# Substitutions in a minibinder against a Tannerella DUF2442 protein

The target was a DUF2442 domain-containing protein from Tannerella.

Target sequence: MEKIKEVWFADGRIFVRTDQGRVHSRPLEAFPRLKRATEEQRKAYTIEMRGQALRWKEMDEDIHISSFYEVAEPEPNNEVAMLFMRFPGLKVQDVAQHMGVDESLLEKYLYGIRKPSPKRMEQLRSALRVPEKAM

Starting binder sequence: MSIEEILKEIDEAIEEGPKDLNEKIKELVKQLKKEGIPLEEVEKLIEKRRKRSKDFDTRDLYAKALRIVEEEYKK

Predicted structure:
Amino acid sequence: MEKIKEVWFADGRIFVRTDQGRVHSRPLEAFPRLKRATEEQRKAYTIEMRGQALRWKEMDEDIHISSFYEVAEPEPNNEVAMLFMRFPGLKVQDVAQHMGVDESLLEKYLYGIRKPSPKRMEQLRSALRVPEKAM
Amino acid sequence: MSIEEILKEIDEAIEEGPKDLNEKIKELVKQLKKEGIPLEEVEKLIEKRRKRSKDFDTRDLYAKALRIVEEEYKK
Repeated sequence: MEKIKEVWFADGRIFVRTDQGRVHSRPLEAFPRLKRATEEQRKAYTIEMRGQALRWKEMDEDIHISSFYEVAEPEPNNEVAMLFMRFPGLKVQDVAQHMGVDESLLEKYLYGIRKPSPKRMEQLRSALRVPEKAM
Repeated sequence: MSIEEILKEIDEAIEEGPKDLNEKIKELVKQLKKEGIPLEEVEKLIEKRRKRSKDFDTRDLYAKALRIVEEEYKK
């Protein structure tokens, strides 16, 4: 398996160069914590699993080299994004805190990087409707 | 807890996305080690889950679990 040798950020993407001379990239929307991070925070990674993974300990982000082998681009016109558009004053962070889930998970749904299960989707609908006083 | 129950809780943590996922997985891995499950068996079972995952995000999270397994079993 390829080993990661170099990492850089450009054009809204994360890039890696491997020991086989290959260059891979992914959109930062796939890694919302890195998208929000400062340049200094993005540089503060370690190479783990014998060169197969990256870890940003301070933001608890892990990326495995095999994640670069598939094309997954953002899909911003998705059901979760449309649901949040109905509540324009609502912050993703506040919804995540109310539900007890990580903010980056909701951001992945909003970017269309991860698709919620039917159960998770119902949980989101309930959080946005039932507890109006808590929102 | 059985190995199957612990692995199911790892699967659920990855699906549900709690705030402190690294610490949640670490505690479950400590339970696997306490039960005497060999490192090679745990790695095989988690790697199987990683390879079967349909999206890269879930695969990254099982890779996180594999990293944690390797770290905890070294202690």

All structures and outcomes here were computed rather than measured.

## 1. F56Q/R67Y

Mutant: F56Q/R67Y; predicted classification: strongly affinity-reducing. In the binder's fourth helix, F56 had rested against target R26, A30, F31, S67, E70 and I113, of which glutamine kept only E70. Further along that helix, tyrosine lost R67's salt bridge to target D62 and its packing against target M49. Either loss could have mattered, and the starting design remained the current lead.

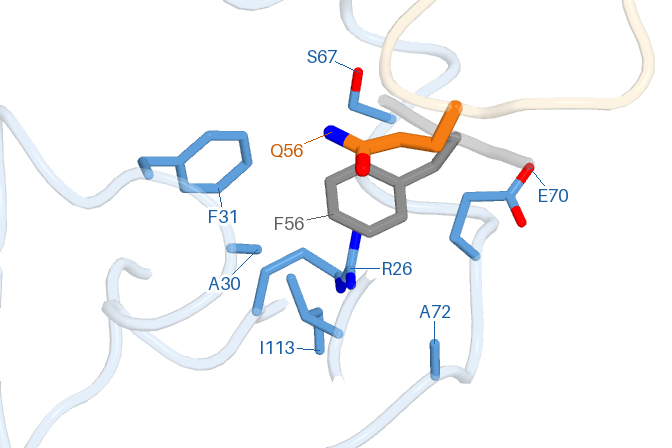
F56Q near target R26, F31, E70 and I113, with the old side chain gray, the new one orange and target residues blue. In every panel, a dashed line is a polar contact in that particular model; a bond that most other predictions lack is treated as absent in the text.

## 2. N22K/A63G

On this prediction, N22K/A63G would make binding much weaker. In helix 2, N22 had leaned on target D60; lysine formed a salt bridge there but brought its positive charge near target R55. In helix 4, glycine gave up most of A63's contact with target H64. Charge repulsion, lost packing or a more flexible helix could each have contributed, and neither substitution was kept.

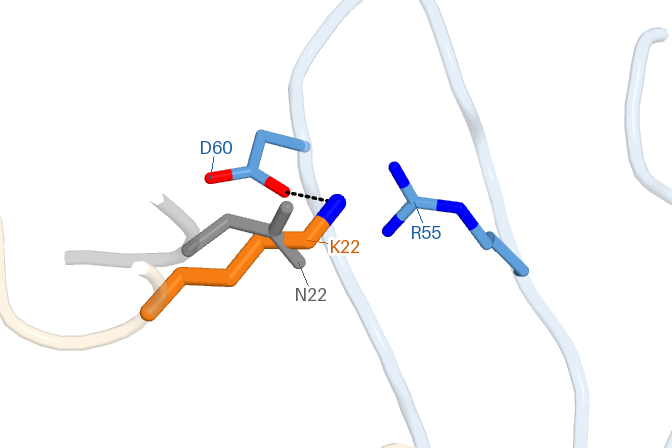
N22K beside target R55 and D60.

## 3. K19R/R67Q

Engineered into the current lead, K19R/R67Q was predicted to loosen binding greatly. The binder's loop residue K19 had only grazed the target, whereas arginine paired with target D102 and approached the like charge of target R33. Nearby, binder residues 15 to 17 lost backbone hydrogen bonds. Glutamine at 67 hydrogen-bonded to target E48 but lacked the salt bridge to target D62. Either site might have been responsible, and the pair was discarded.

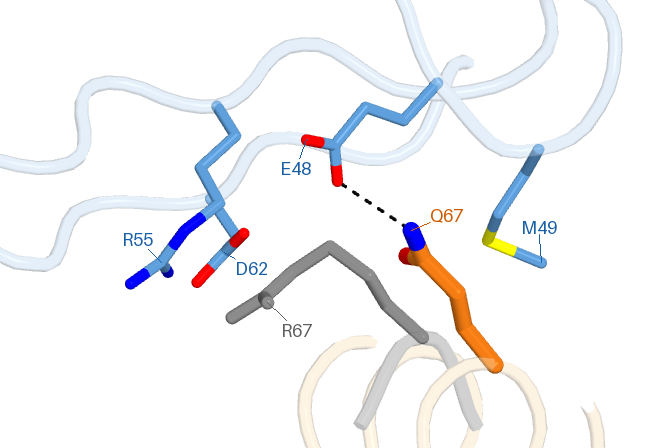
R67Q among target E48, M49, R55 and D62.

## 4. K64N

The K64N variant was expected to leave the binder less able to bind the target. K64, in helix 4, had formed salt bridges with target D60 and D62 and hydrogen-bonded to the backbone of the former. Asparagine merely rested against target D62. A long, positive side chain apparently suited these acids despite the nearby target R55, and lysine stayed.

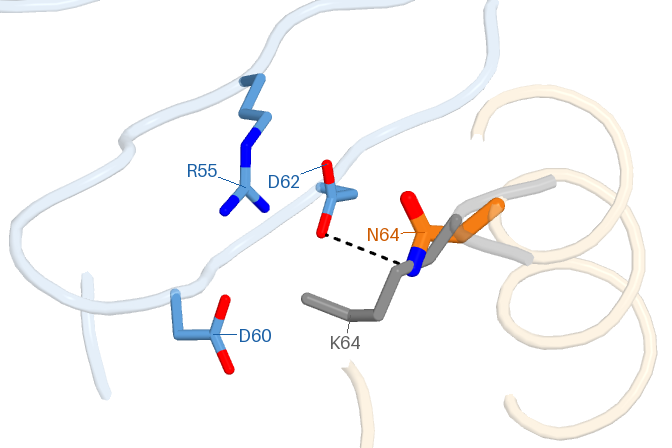
K64N with target R55, D60 and D62.

## 5. D60Y/L66F

Once D60Y/L66F was made, the modelled interaction was undermined. Binder D60, in helix 4, had touched target I63 and hydrogen-bonded to target S67 and the H64 backbone. Tyrosine engaged target F31 and E61 instead, and binder K64 lost its bonds to target D60. Phenylalanine at 66 met target M49 just as leucine had. The contacts made position 60 the likelier cause, though it was not tested alone, and both substitutions were dropped.

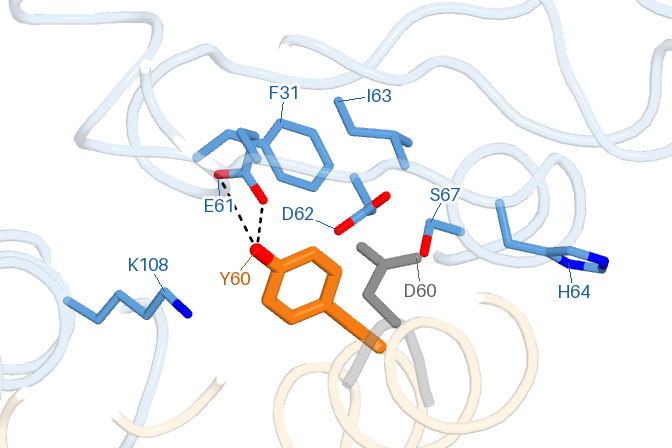
D60Y amid target F31, E61, I63, H64 and S67.

## 6. R67Q

Mutant: R67Q; predicted classification: strongly affinity-reducing. Arginine had lain along target E48, M49 and R55 while pairing with target D62. The shorter, neutral glutamine only brushed target E48 and M49, and the salt bridge from binder E70 to target R50 also disappeared. This substitution, which was rejected, could by itself have explained the result for mutant 3.

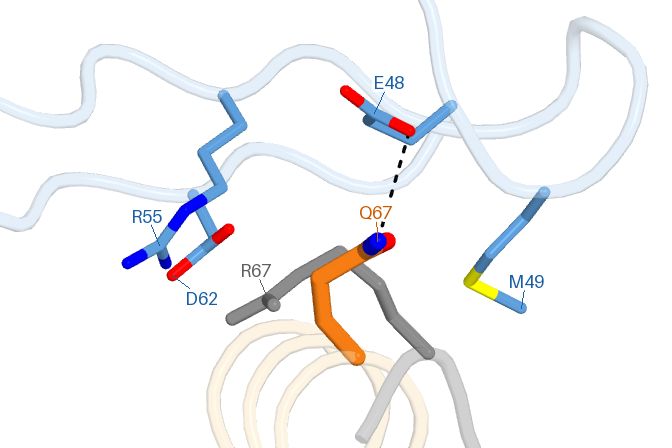
R67Q facing target E48, M49, R55 and D62.

## 7. R67Y

On this prediction, R67Y would make binding far weaker. Tyrosine preserved the packing against target E48 and R55, but lost that against target M49 and had no charge to offer target D62. Bulk alone therefore seemed insufficient, and arginine stayed. It also followed that mutant 1 had revealed little about F56Q.

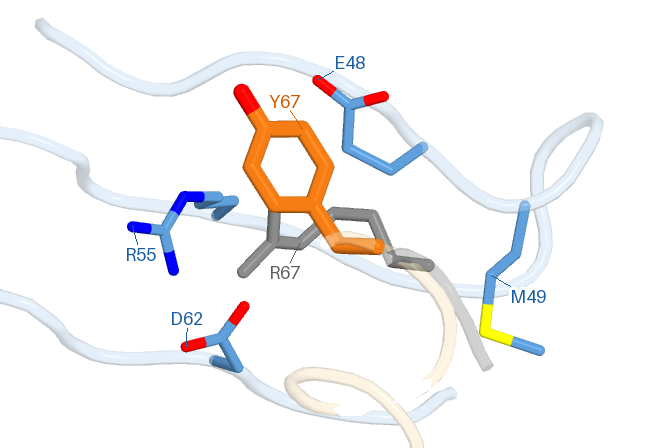
R67Y next to target E48, M49, R55 and D62.

## 8. F56P

Engineered into the current lead, F56P tightened predicted binding. Proline kept contact with target R26, S67 and E70 while giving up target A30, F31 and I113. Elsewhere, hydrogen bonds appeared from binder K19, N22 and R50 to target G100, D60 and H64, respectively, although binder R67 lost some packing and binder E70 its salt bridge.

These mixed changes did not clearly explain the gain. Position 56 begins helix 4, where proline's rigid ring is often well tolerated and may have steadied the backbone. This mutant became the current lead.

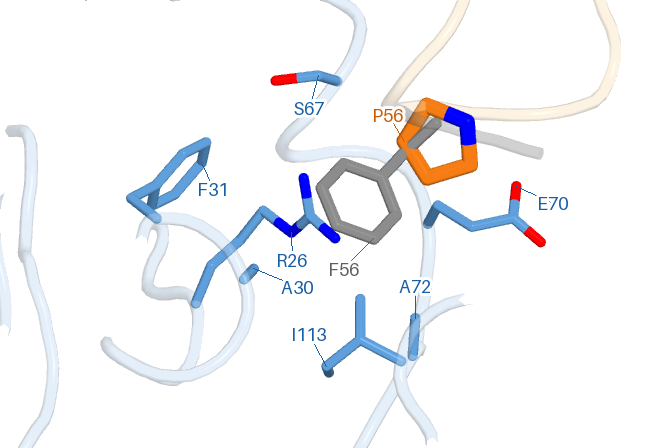
F56P with target R26, A30, F31, S67, E70 and I113.

## 9. D60E/R67P

The D60E/R67P variant was expected to leave the binder far less able to bind. The longer glutamate formed a salt bridge with target R26 but lost aspartate's hydrogen bonds to target H64 and S67. Proline touched target M49, A53 and D62 without arginine's salt bridges, and the binder shifted on the target. A proline this deep in helix 4 may also have distorted it, but the two effects were not separated. Neither substitution was kept.

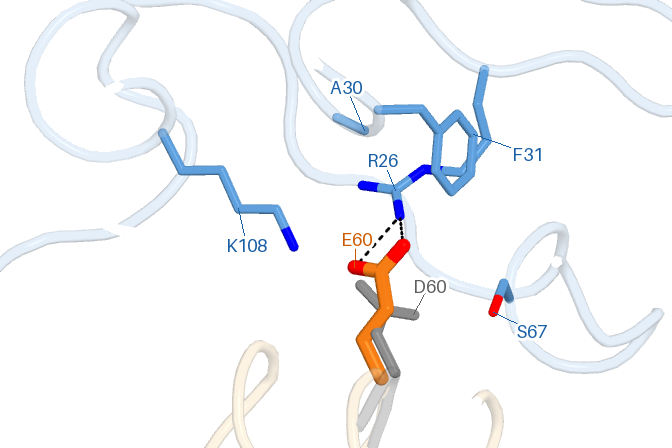
D60E near target R26, F31 and S67, with the old binder laid onto the new pose.

## 10. N22S

Once N22S was made, the computed interaction was strengthened. Serine hydrogen-bonded to target D60, as asparagine had in the current lead. Farther away, binder L66 regained target M49 and binder E70 its salt bridge to target R50, while binder K19, P56 and R59 lost contacts. The smaller side chain may have let the binder settle more favorably, though the local bond did not explain the gain. N22S was carried forward with F56P.

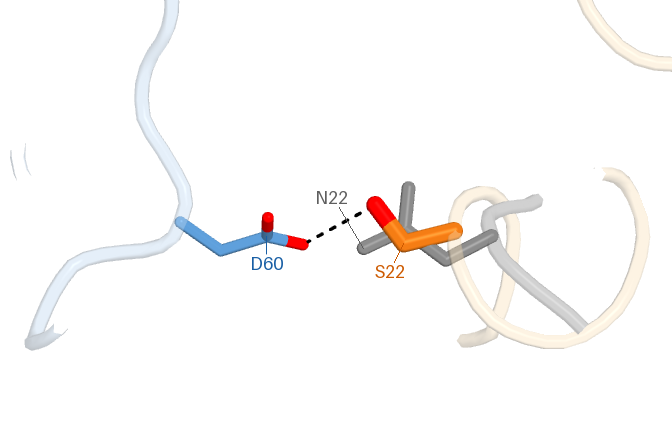
N22S beside target D60.

## 11. D57S

Mutant: D57S; predicted classification: affinity-neutral. Near the start of helix 4, aspartate had formed salt bridges with target K108 and R114. Serine hydrogen-bonded to the former and lay against the latter, while binder D55 took up a salt bridge with target R114. That compensation may have made the charge at 57 dispensable. The current lead was unchanged.

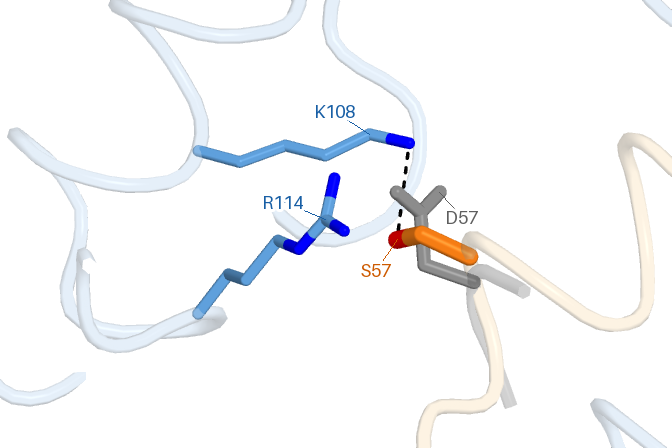
D57S with target K108 and R114.

## 12. S22K/P56L

On this prediction, S22K/P56L would make binding much weaker. Lysine lost serine's hydrogen bond to target D60 and again sat near the positive target R55. Leucine reached target R26, S67 and E70, where proline had rested only on S67. The broader contact apparently did not offset charge repulsion, the loss of proline's rigidity, or both. The binder kept S22 and P56.

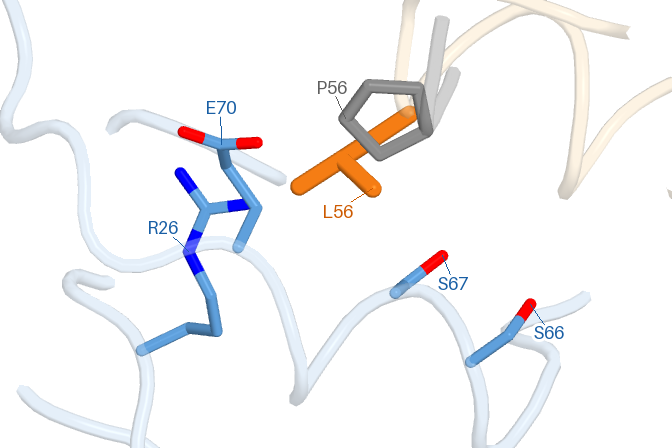
P56L among target R26, S66, S67 and E70.

## 13. G17N/D57S

Engineered into the current lead, G17N/D57S was predicted to tighten binding. In the loop after helix 1, asparagine preserved glycine's backbone-to-backbone hydrogen bond with target D102 and added packing against target L105. The backbone of binder E15 also gained a hydrogen bond to target R120. Serine at 57 behaved as in mutant 11, where it had been neutral alone, so the benefit probably came from G17N, with or without help from serine. Both were carried forward.

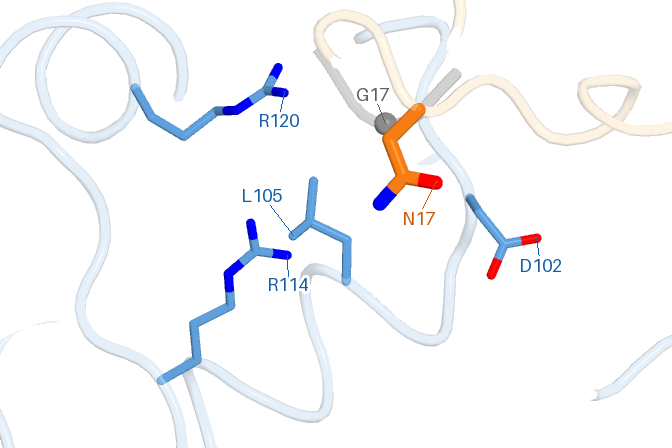
G17N near target D102, L105, R114 and R120.

## 14. E15N

The E15N variant was expected to leave the binder about as able to bind as before. This helix 1 residue hydrogen-bonded to target R120 through its backbone, which asparagine also did. The side chain probably mattered little to that contact, and the current lead retained E15.

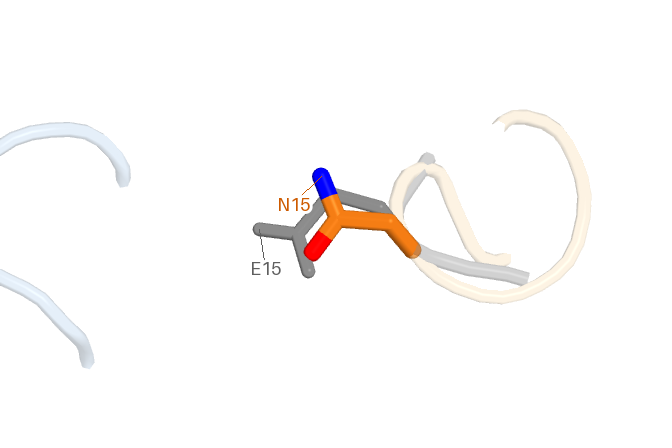
E15N, with no target residue close enough to be drawn.

## 15. S57E/K64Y

Once S57E/K64Y was made, the modelled interaction was severely undermined. Despite its complementary charge, glutamate lost serine's bond to target K108 and only skimmed target R114. Tyrosine touched target D60 and D62 and hydrogen-bonded to the former, but lysine's salt bridges were gone. Binder E15, S22 and R59 also lost hydrogen bonds. The missing positive charge echoed K64N, although S57E may have shared the responsibility. Both were discarded.

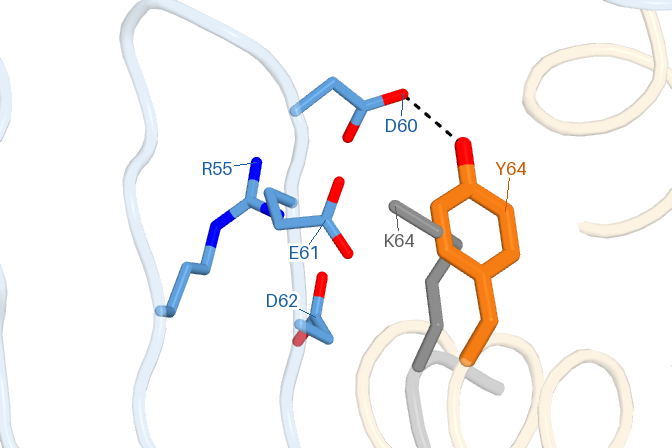
K64Y alongside target R55, D60, E61 and D62.

## 16. S22Y

Mutant: S22Y; predicted classification: strongly affinity-reducing. Tyrosine made only glancing contact with target D60, to which serine had hydrogen-bonded, and a new salt bridge from binder E71 to target R55 did not compensate. The large ring probably could not position its hydroxyl as serine did, so S22 stayed.

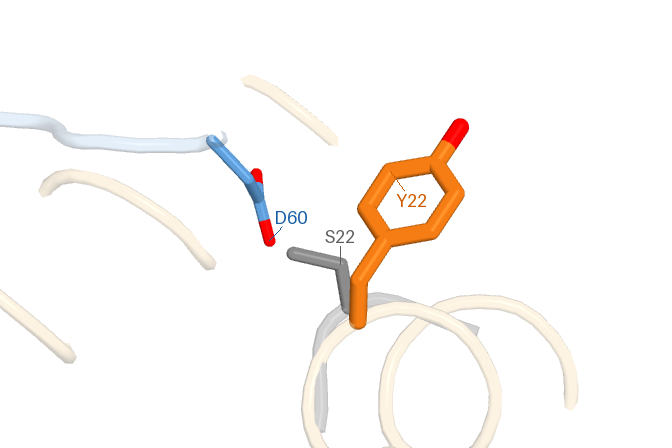
S22Y next to target D60.

## 17. R67D

On this prediction, R67D would make binding far weaker. Aspartate rested only against target M49, losing arginine's packing with target E48 and R55 and its salt bridge to target D62. As with the other replacements here, the likely problem was the loss of a long, positive side chain near target acids. R67 was retained.

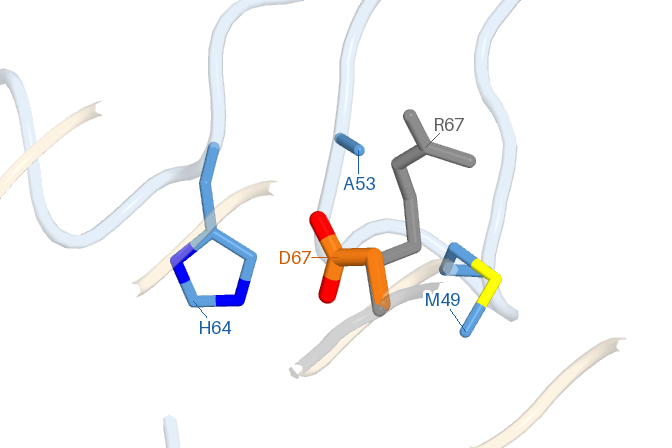
R67D near target M49, A53 and H64, with the old binder laid onto the new pose.

## 18. P18S/R59P

Engineered into the current lead, P18S/R59P loosened predicted binding. At loop position 18, proline and serine alike made scant contact with target G100, V101 and D102. In helix 4, R59 had hydrogen-bonded to target S66 and formed a salt bridge with target E70, whereas proline simply leaned on target H64. Those losses offered a plausible explanation, but a more flexible loop could also have contributed. Neither substitution was kept.

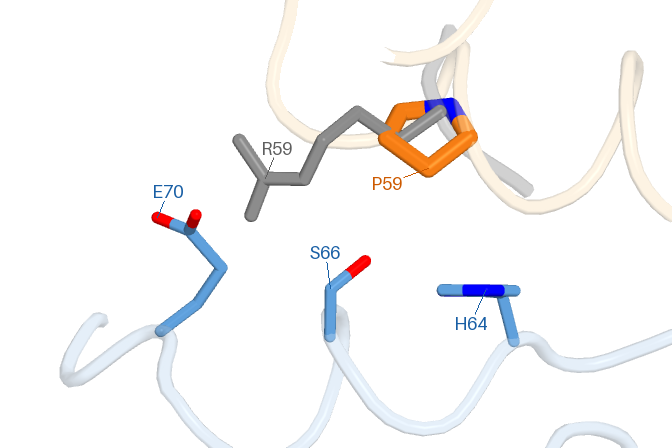
R59P with target H64, S66 and E70.

## What this target wants from a binder

The best design was mutant 13, which carried G17N/N22S/F56P/D57S. It was predicted to bind far better than the starting design, and its interface was modelled with confidence.

Final binder sequence: MSIEEILKEIDEAIEENPKDLSEKIKELVKQLKKEGIPLEEVEKLIEKRRKRSKDPSTRDLYAKALRIVEEEYKK

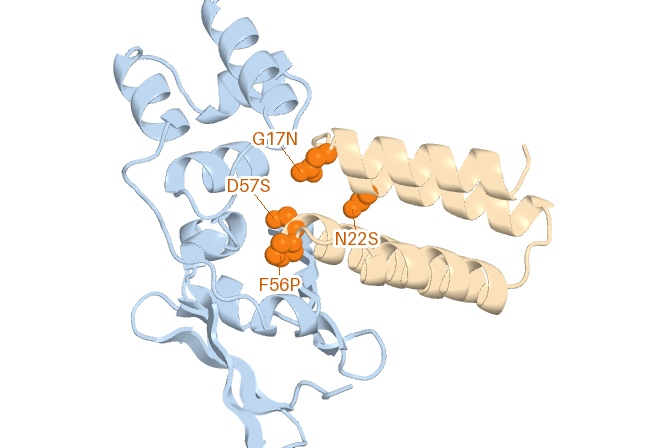
The whole final complex, with the target pale blue, the binder pale orange and side chains that differ from the start as orange spheres.

The predictions favored a largely polar interface carried by binder helix 4. The clearest preferences were for long, positive side chains: R67 reaching target D62, and K64 reaching target D60 and D62. They also favored keeping binder D60 for its hydrogen bonds to target H64 and S67, R59 opposite target E70, and A63 against target H64, although these were only ever changed in double mutants.

Around that core, the predictions favored proline at 56 to begin the helix, a small hydrogen-bonding serine at 22 facing target D60, and asparagine at 17 against target L105. They tolerated aspartate or serine at 57, and glutamate or asparagine at 15.

They disfavored removing the positive charge at binder 64 or 67 and placing a bulky tyrosine at 22. Less certainly, because the evidence came from paired substitutions, they also disfavored lysine at 22, larger side chains at 60, and glycine or proline beyond the first position of helix 4.